# Nanobody replacements against an archaeal SCP2 domain

The target is an SCP2 sterol-binding domain-containing protein from Archaeoglobus. The site is a mostly helical surface bordered by loops and a short stretch of strand.

Target sequence: MQVEYSRDELGFATILGKILEEKLRDGKKEEIARRINGSVTVECRDLKMSATITFKGDRVVVENGSGGKYLISADLQTLNGLTFGKIGLLGTVKLVIKGRLKIKGMTFAMKFRKLLG

Starting nanobody: EVQLQASGGGFVQPGGSLRLSCAASGYFFKYLSKGWFRQAPGKEREFVSAISSSGDGSTYYADSVKGRFTISRDNSKNTVYLQMNSLRAEDTATYYCAPNFLGSYNEAGGIPVYWGQGTQVTVSS

The two are predicted to dock like this:
């Protein structure tokens, strides 16, 4: 699966694009990504940066900025922690209750979490 | 929860060498640019060196360490190194590894919210 993103090393889309390229080498994650519809903004609150991931079926496009249908918003340490694959549904709910993680579109977010983790 | 970990400090005589290591865990810290900063007692934290995470691997140094310190990375270990040669008493400090976002090399360009425990370097006769 192709991941299209800016190659500007100072942009948040570049970081997310590199993460997705590595994660989507896994055939199971590629199948999940192929079946996702919509767009999600990933907002890093302490860096004051965001990027939007759009799933187009045969490819994924990552662009700097906001405006996605869904939202995942957290500090950098929390976003990084989600990439370890150790946080399940209960752990995700705890992060939301604590205010560490804001989610718009929980069903989408649970699928997307499997791609990041 | 330590997601960047500095190590490799110690006690050396002037003119000696040490190599510091910065191990990163998690995919955001893997792809962020990283740098070394130091703080001596009674002084403000200062920039030492940085290495870009981009394909060109550009390196940056504070004037006080140019020619003596070399930053490098091992992508297979997700680790950044700082080789410190020709050490001087003035290099005595706690050394910290942190994200160096935006590439500001003339200022303390790291993002301070992610300072882990540092590693002590002491240069004395």
């Amino acid at each position: 699966m192709q991941v299209e993103y800016s190659r500007d090393e100072l942009g948040f889309a570049t970081i997310l694009g590199k993460i997705l390229e590595e994660k989507l080498r896994d055939g199971k994650k590629e199948e999940i990504a192929r079946r996702i519809n919509g767009s999600v903004t990933v907002e890093c609150r302490d860096l004051k940066m965001s990027a939007t991931i759009t799933f187009k079926g045969d490819r994924v496009v990552v662009e700097n900025g906001s405006g996605g249908k869904y939202l995942i918003s957290a500090d950098l340490q929390t976003l990084n922690g989600l990439t370890f694959g150790k946080i399940g549904l209960l752990g995700t709910v705890k992060l939301v209750i604590k205010g560490r993680l804001k989610i718009k579109g929980m069903t989408f977010a649970m699928k997307f979490r499997k791609l990041l983790g | 929860e330590v997601q960047l970990q500095a190590s490799g400090g110690g006690f050396v005589q002037p003119g000696g060498s040490l190599r510091l290591s910065c191990a990163a865990s998690g995919y955001f810290f893997k792809y962020l640019s990283k740098g070394w900063f130091r703080q001596a007692p009674g002084k403000e934290r200062e920039f030492v060196s940085a290495i870009s995470s981009s394909g060109d691997g550009s390196t940056y140094y504070a004037d006080s360490v140019k020619g003596r310190f070399t930053i490098s990375r091992d992508n297979s270990k997700n680790t950044v190194y700082l080789q410190m040669n020709s050490l001087r008493a003035e290099d005595t400090a706690t050394y910290y590894c942190a994200p160096n976002f935006l590439g500001s090399y003339n200022e303390a360009g790291g993002i301070p919210v992610y300072w882990g425990q540092g590693t002590q370097v002491t240069v004395s006769s």

All structures and changes in binding here come from computation, not experiment. Residues are numbered sequentially along each chain, without an antibody numbering scheme. Each round modifies the incumbent, the best design so far, and is compared with it.

## CDR1 and the target's helices

Problem 1. What happens when the binder's Gly26 goes to Glu and Phe28 to Lys, both in CDR1?

Solution. The predicted effect is strongly negative, and no reliable pose emerges. In the incumbent, Gly26 grazes the target's Asn80, Thr83 and Phe84. Phe28 lies against target Phe12, Ile15, Leu16, Ile19, Leu76, Leu79, Asn80 and Thr83. A charged lysine probably suits this largely hydrophobic pocket poorly, though Glu26 may share the blame.

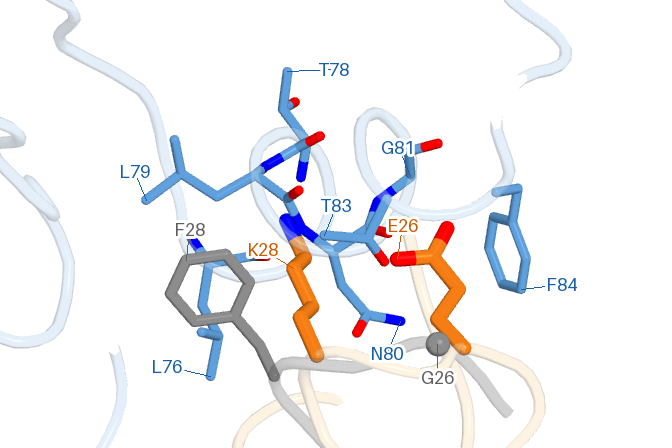
Phe28 to Lys and Gly26 to Glu, laid onto the earlier pose, with old side chains gray, new ones orange and target residues, including Leu76, Asn80 and Thr83, blue. These views use one predicted model apiece and draw its polar contacts as dashes; some don't hold up in repeat predictions, and the text doesn't count them.

Problem 2. How does the binder fare with Tyr31 to Asp in CDR1 and Asp56 to Ser in CDR2?

Solution. The pair has a large negative predicted effect, leaving the binding mode uncertain. Tyr31 rests on target Lys18 and Ile19 and hydrogen-bonds to Glu22, while binder Asp56 has no steady contact. Removing the ring and putting an acid near the target's glutamate is the likelier cause.

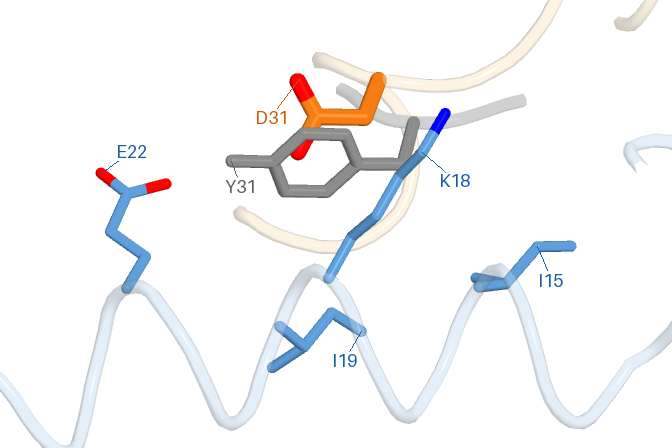
Tyr31 to Asp, laid onto the earlier pose, with target Ile15, Lys18, Ile19 and Glu22.

Problem 3. What follows from Gly26 to Ser, with Ile111 to Met in CDR3?

Solution. Again the predicted effect is heavily negative, with no dependable pose. Both original residues touch the target only lightly, Ile111 at target Leu47, so contacts explain little. CDR1 may need a backbone shape that glycine adopts most easily.

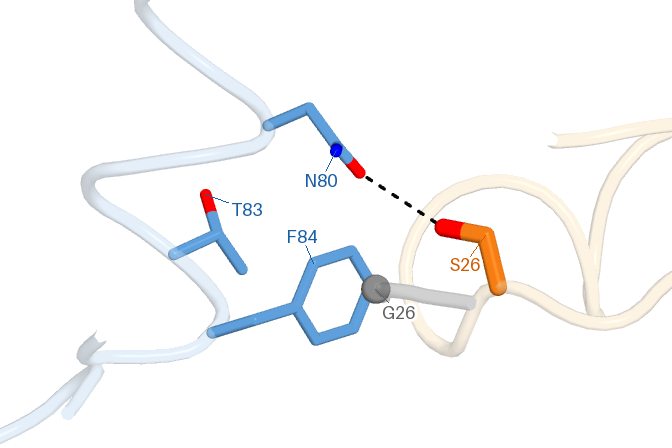
Gly26 to Ser beside target Asn80, Thr83 and Phe84.

Problem 4. What about Phe28 to Leu, with Ser54 to Gly in CDR2?

Solution. The predicted effect is sharply negative, and the binder cannot be placed with confidence. Leucine is hydrophobic but may underfill the pocket. Ser54 only brushes target Glu9 and Lys18, yet glycine there could loosen CDR2.

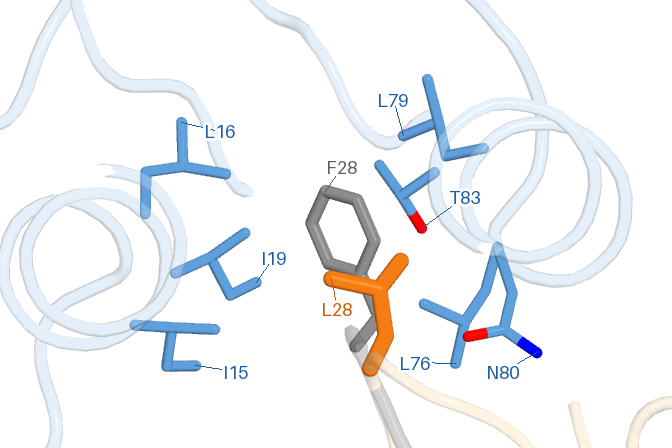
Phe28 to Leu among target Ile15, Leu16, Ile19, Leu76 and Leu79.

## The end of CDR1 and the neighboring loops

Problem 5. What do Ser33 to Pro in CDR1 and Ser58 to Thr in CDR2 bring?

Solution. Their predicted effect is positive, and both enter the incumbent. Neither serine has a steady contact, nor does Thr58, but Pro33 lightly meets target Glu9, Leu10 and Ile15. Proline may stiffen the loop while offering a small nonpolar surface, although its contribution is not isolated.

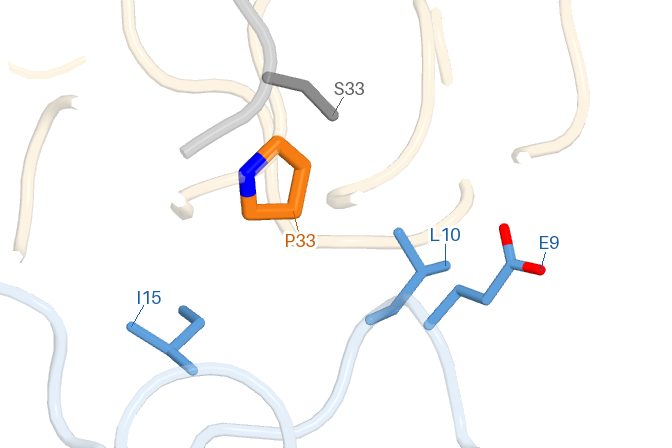
Ser33 to Pro near target Glu9, Leu10 and Ile15.

Problem 6. What results from Phe28 to Leu and Leu32 to Phe in CDR1, plus Val113 to Lys in CDR3?

Solution. The predicted effect is negative. Leu28 keeps part of the pocket but loses target Phe12, Ile15 and Leu16. Phe32 adds target Leu47 to leucine's partners, Ile15 and Leu76. Lys113 forms salt bridges with target Asp46 and Asp75, where valine had no steady contact. These gains apparently cannot offset the emptier pocket and the lost backbone hydrogen bonds from binder Ser25 to target Asn80 and binder Tyr27 to target Thr83.

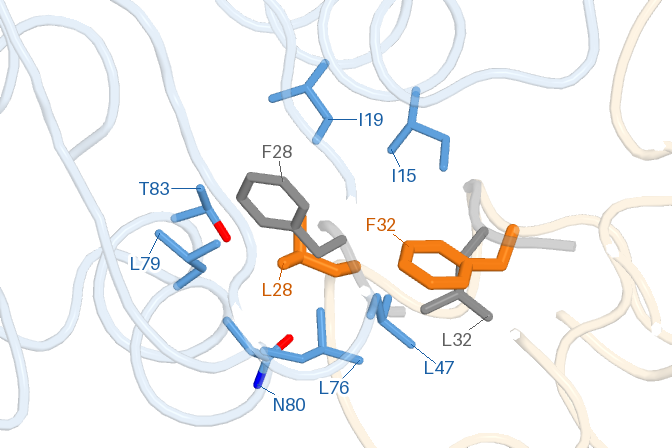
Phe28 to Leu and Leu32 to Phe with target Ile15, Ile19, Leu47 and Leu76.

Problem 7. Suppose Phe28 to Leu and Leu32 to Phe come with Gly103 to Arg in CDR3. What then?

Solution. This combination also has a negative predicted effect. Leu28 and Phe32 make the same contacts as in round 6, and Arg103, like glycine, merely skims target Leu10. Binder Ser25 again loses its hydrogen bond, and binder Tyr27 leaves target Ile19 and Glu22. The shared CDR1 replacements are the likely cause.

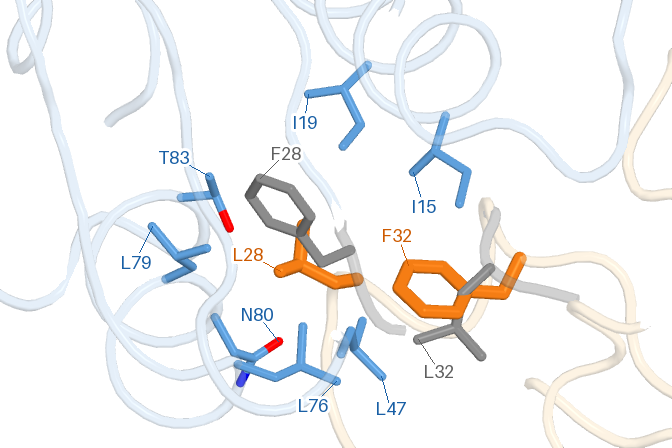
Phe28 to Leu and Leu32 to Phe amid target Ile15, Leu47, Leu76 and Leu79.

Problem 8. How do Leu32 to Phe, Pro33 to Phe and, in CDR3, Tyr114 to Lys work together?

Solution. On balance the predicted effect is negative. Phe32 additionally reaches target Phe12, and Phe33 settles on target Leu10 but gives up Glu9 and Ile15. Tyr114 lies against target Asp46, Leu76 and Gln77, hydrogen-bonding to Asp46 and the Gln77 backbone. Lys114 keeps none of this, plausibly because a flexible charged chain cannot stand in for the ring and hydroxyl.

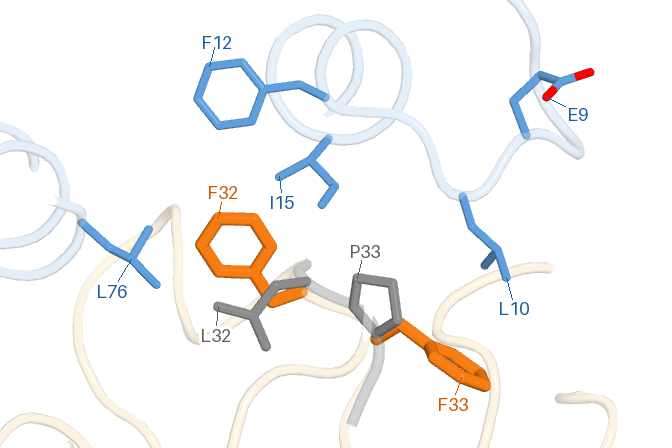
Leu32 to Phe and Pro33 to Phe beside target Leu10, Phe12, Ile15 and Leu76.

## CDR3 and CDR2 at the rim

Problem 9. What comes of Gly103 to Arg, Gly109 to Ser and Gly110 to Ser, all in CDR3?

Solution. A positive effect is predicted, and the incumbent takes all three. None of the new residues holds a steady target contact, and the light touch of Gly103 on target Leu10 disappears, so contacts do not explain the gain. Fewer glycines may make the loop less floppy.

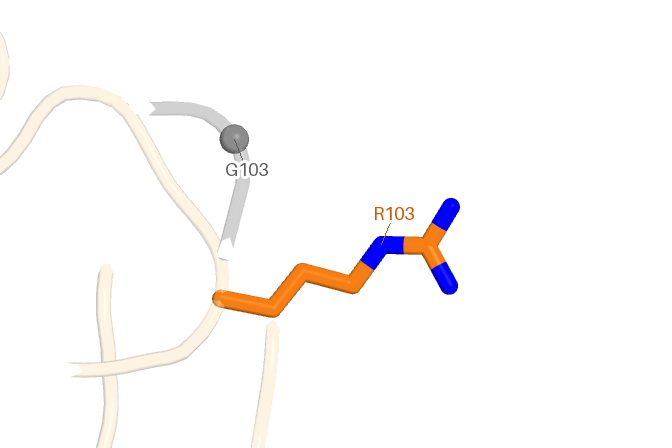
Gly103 to Arg, with the old binder laid onto the new pose and no target residue close enough to draw.

Problem 10. What does Asp56 to Gly do alone?

Solution. Its predicted effect is positive, so Gly56 joins the incumbent. Asp56 now sits at the edge of target Glu9, whereas glycine makes no steady contact. Elsewhere, binder Tyr114 gains a hydrogen bond to the backbone of target Leu76. Relief of charge repulsion or an easier CDR2 turn could be responsible. Serine also removes this charge in round 2, but Tyr31 to Asp may mask any benefit there.

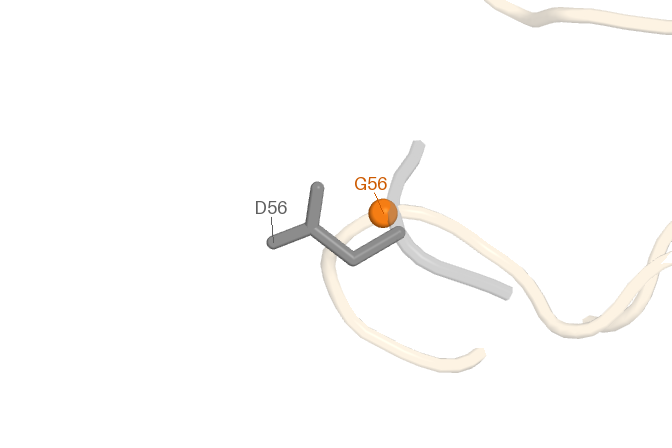
Asp56 to Gly, with no target residue near enough to show.

## Across the three binding loops

Problem 11. How does CDR1 respond to Gly26 to Phe and Lys30 to His?

Solution. The predicted effect is strongly negative. Phe26 gains packing against target Leu76 and Asn80, but His30 loses lysine's salt bridge to target Glu22. Binder Ser25 loses its hydrogen bond to target Asn80, and binder Tyr27 trades target Ile19 and Glu22 for Phe84. This fits a loop that prefers glycine at 26, though the missing charge may matter too.

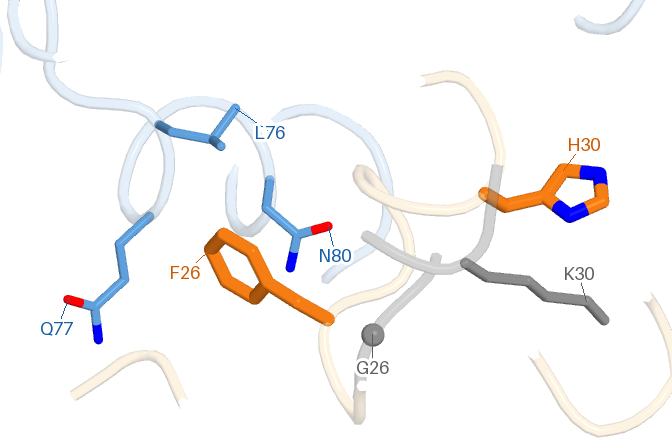
Gly26 to Phe and Lys30 to His, with the old binder laid onto the new pose, near target Leu76, Gln77 and Asn80.

Problem 12. What is the effect of Thr58 to Val in CDR2?

Solution. The predicted effect is about neutral, and the incumbent keeps threonine. Valine drops a faint contact with target Glu9. Binder Ser54 gains a backbone hydrogen bond to that glutamate, while binder Tyr114 loses its bond to target Leu76. The threonine hydroxyl seems dispensable.

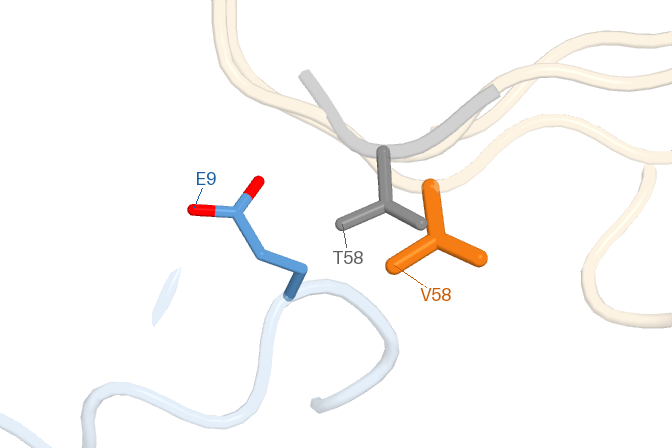
Thr58 to Val near target Glu9.

Problem 13. What happens with Tyr31 to Gln, Gly55 to Trp and Tyr114 to His, one in each CDR?

Solution. Together they have a large negative predicted effect. Gln31 gives up target Lys18, Ile19 and Glu22 and only grazes Ile15, while His114 holds no steady contact. Trp55 finds new packing on target Ile15 and Lys18, which seemingly cannot compensate for both tyrosines.

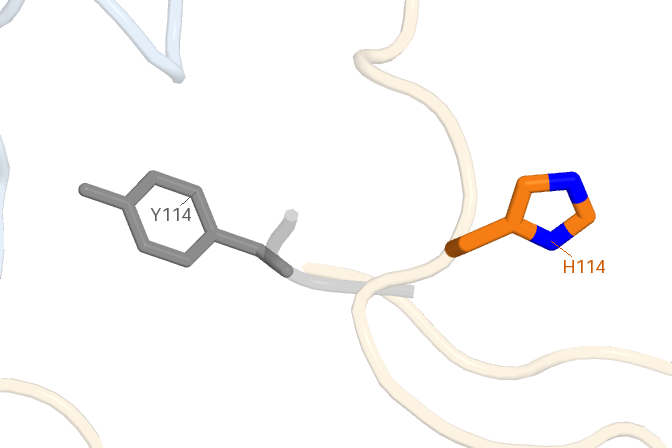
Tyr114 to His, with the old binder laid onto the new pose and no target residue within drawing range.

Problem 14. What about Tyr114 to Leu by itself?

Solution. The predicted effect is steeply negative. Leucine retains only packing on target Gln77, losing the hydrogen bonds to Asp46 and the backbone of Leu76 and Gln77. Binder Glu107 also loses its salt bridge to target Lys48, while binder Arg103 gains one to target Asp8. This isolates the tyrosine's importance and suggests that its reach and hydroxyl help seat CDR3.

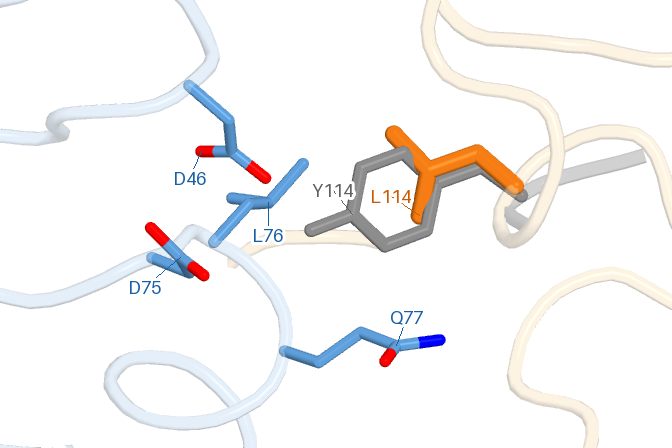
Tyr114 to Leu beside target Asp46, Asp75, Leu76 and Gln77.

Problem 15. How does Leu32 to Phe combine with Ser54 to Gly?

Solution. A strongly negative effect is predicted. Phe32 adds target Phe12 and Leu47 to Ile15 and Leu76, and Gly54 loses a light contact with target Glu9. In CDR3, Glu107 parts from target Lys48 and Ile111 from target Asp46. The larger ring may displace that loop, but Gly54, also present in round 4, could contribute.

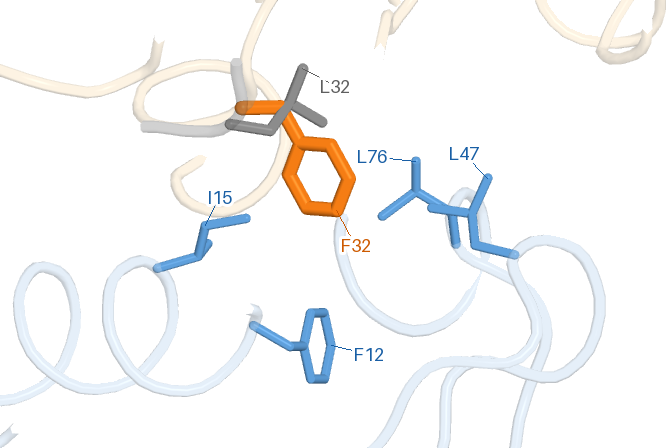
Leu32 to Phe among target Phe12, Ile15, Leu47 and Leu76.

## The whole interface

The best design is the incumbent from round 10, carrying Pro33, Gly56, Thr58, Arg103, Ser109 and Ser110. Its predicted binding is far better than that of the start, and its interface is modelled with confidence.

Final nanobody: EVQLQASGGGFVQPGGSLRLSCAASGYFFKYLPKGWFRQAPGKEREFVSAISSSGGGTTYYADSVKGRFTISRDNSKNTVYLQMNSLRAEDTATYYCAPNFLRSYNEASSIPVYWGQGTQVTVSS

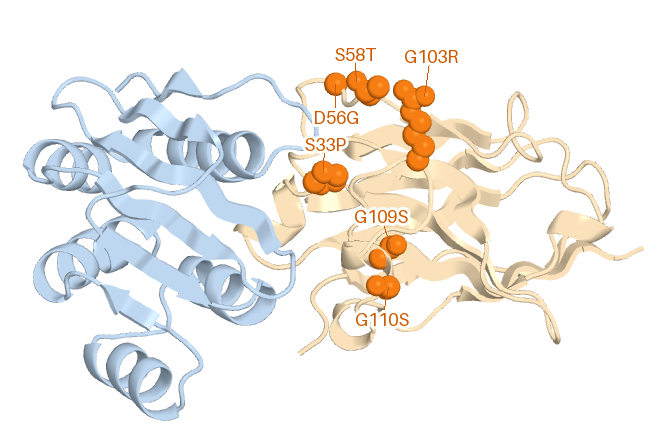
The final complex, with the target pale blue, the binder pale orange and side chains that differ from the start as orange spheres.

The predictions favor an intact CDR1, with the aromatic Phe28 filling the hydrophobic pocket and backbone hydrogen bonds to target Asn80. Binder Tyr27 and Tyr31 cover target Ile19, and Lys30 supplies a positive charge for target Glu22. In CDR3, Tyr114 needs to offer both packing and hydrogen bonds around target Asp46, Leu76 and Gln77, the best-isolated requirement. Binder Phe101 covers target Leu10, Ile15, Leu47 and Met49, and Glu107 pairs with target Lys48, though neither is varied.

At the rim, the predictions favor glycine over aspartate at binder position 56, tolerate threonine or valine at 58 and, in combination, support proline at 33 and fewer CDR3 glycines. They disfavor replacing Tyr114 and, on evidence from combined replacements, changing Gly26, Phe28 or Tyr31, enlarging Leu32 or putting glycine at 54. New contacts repeatedly fail to improve predicted binding when the established ones are lost.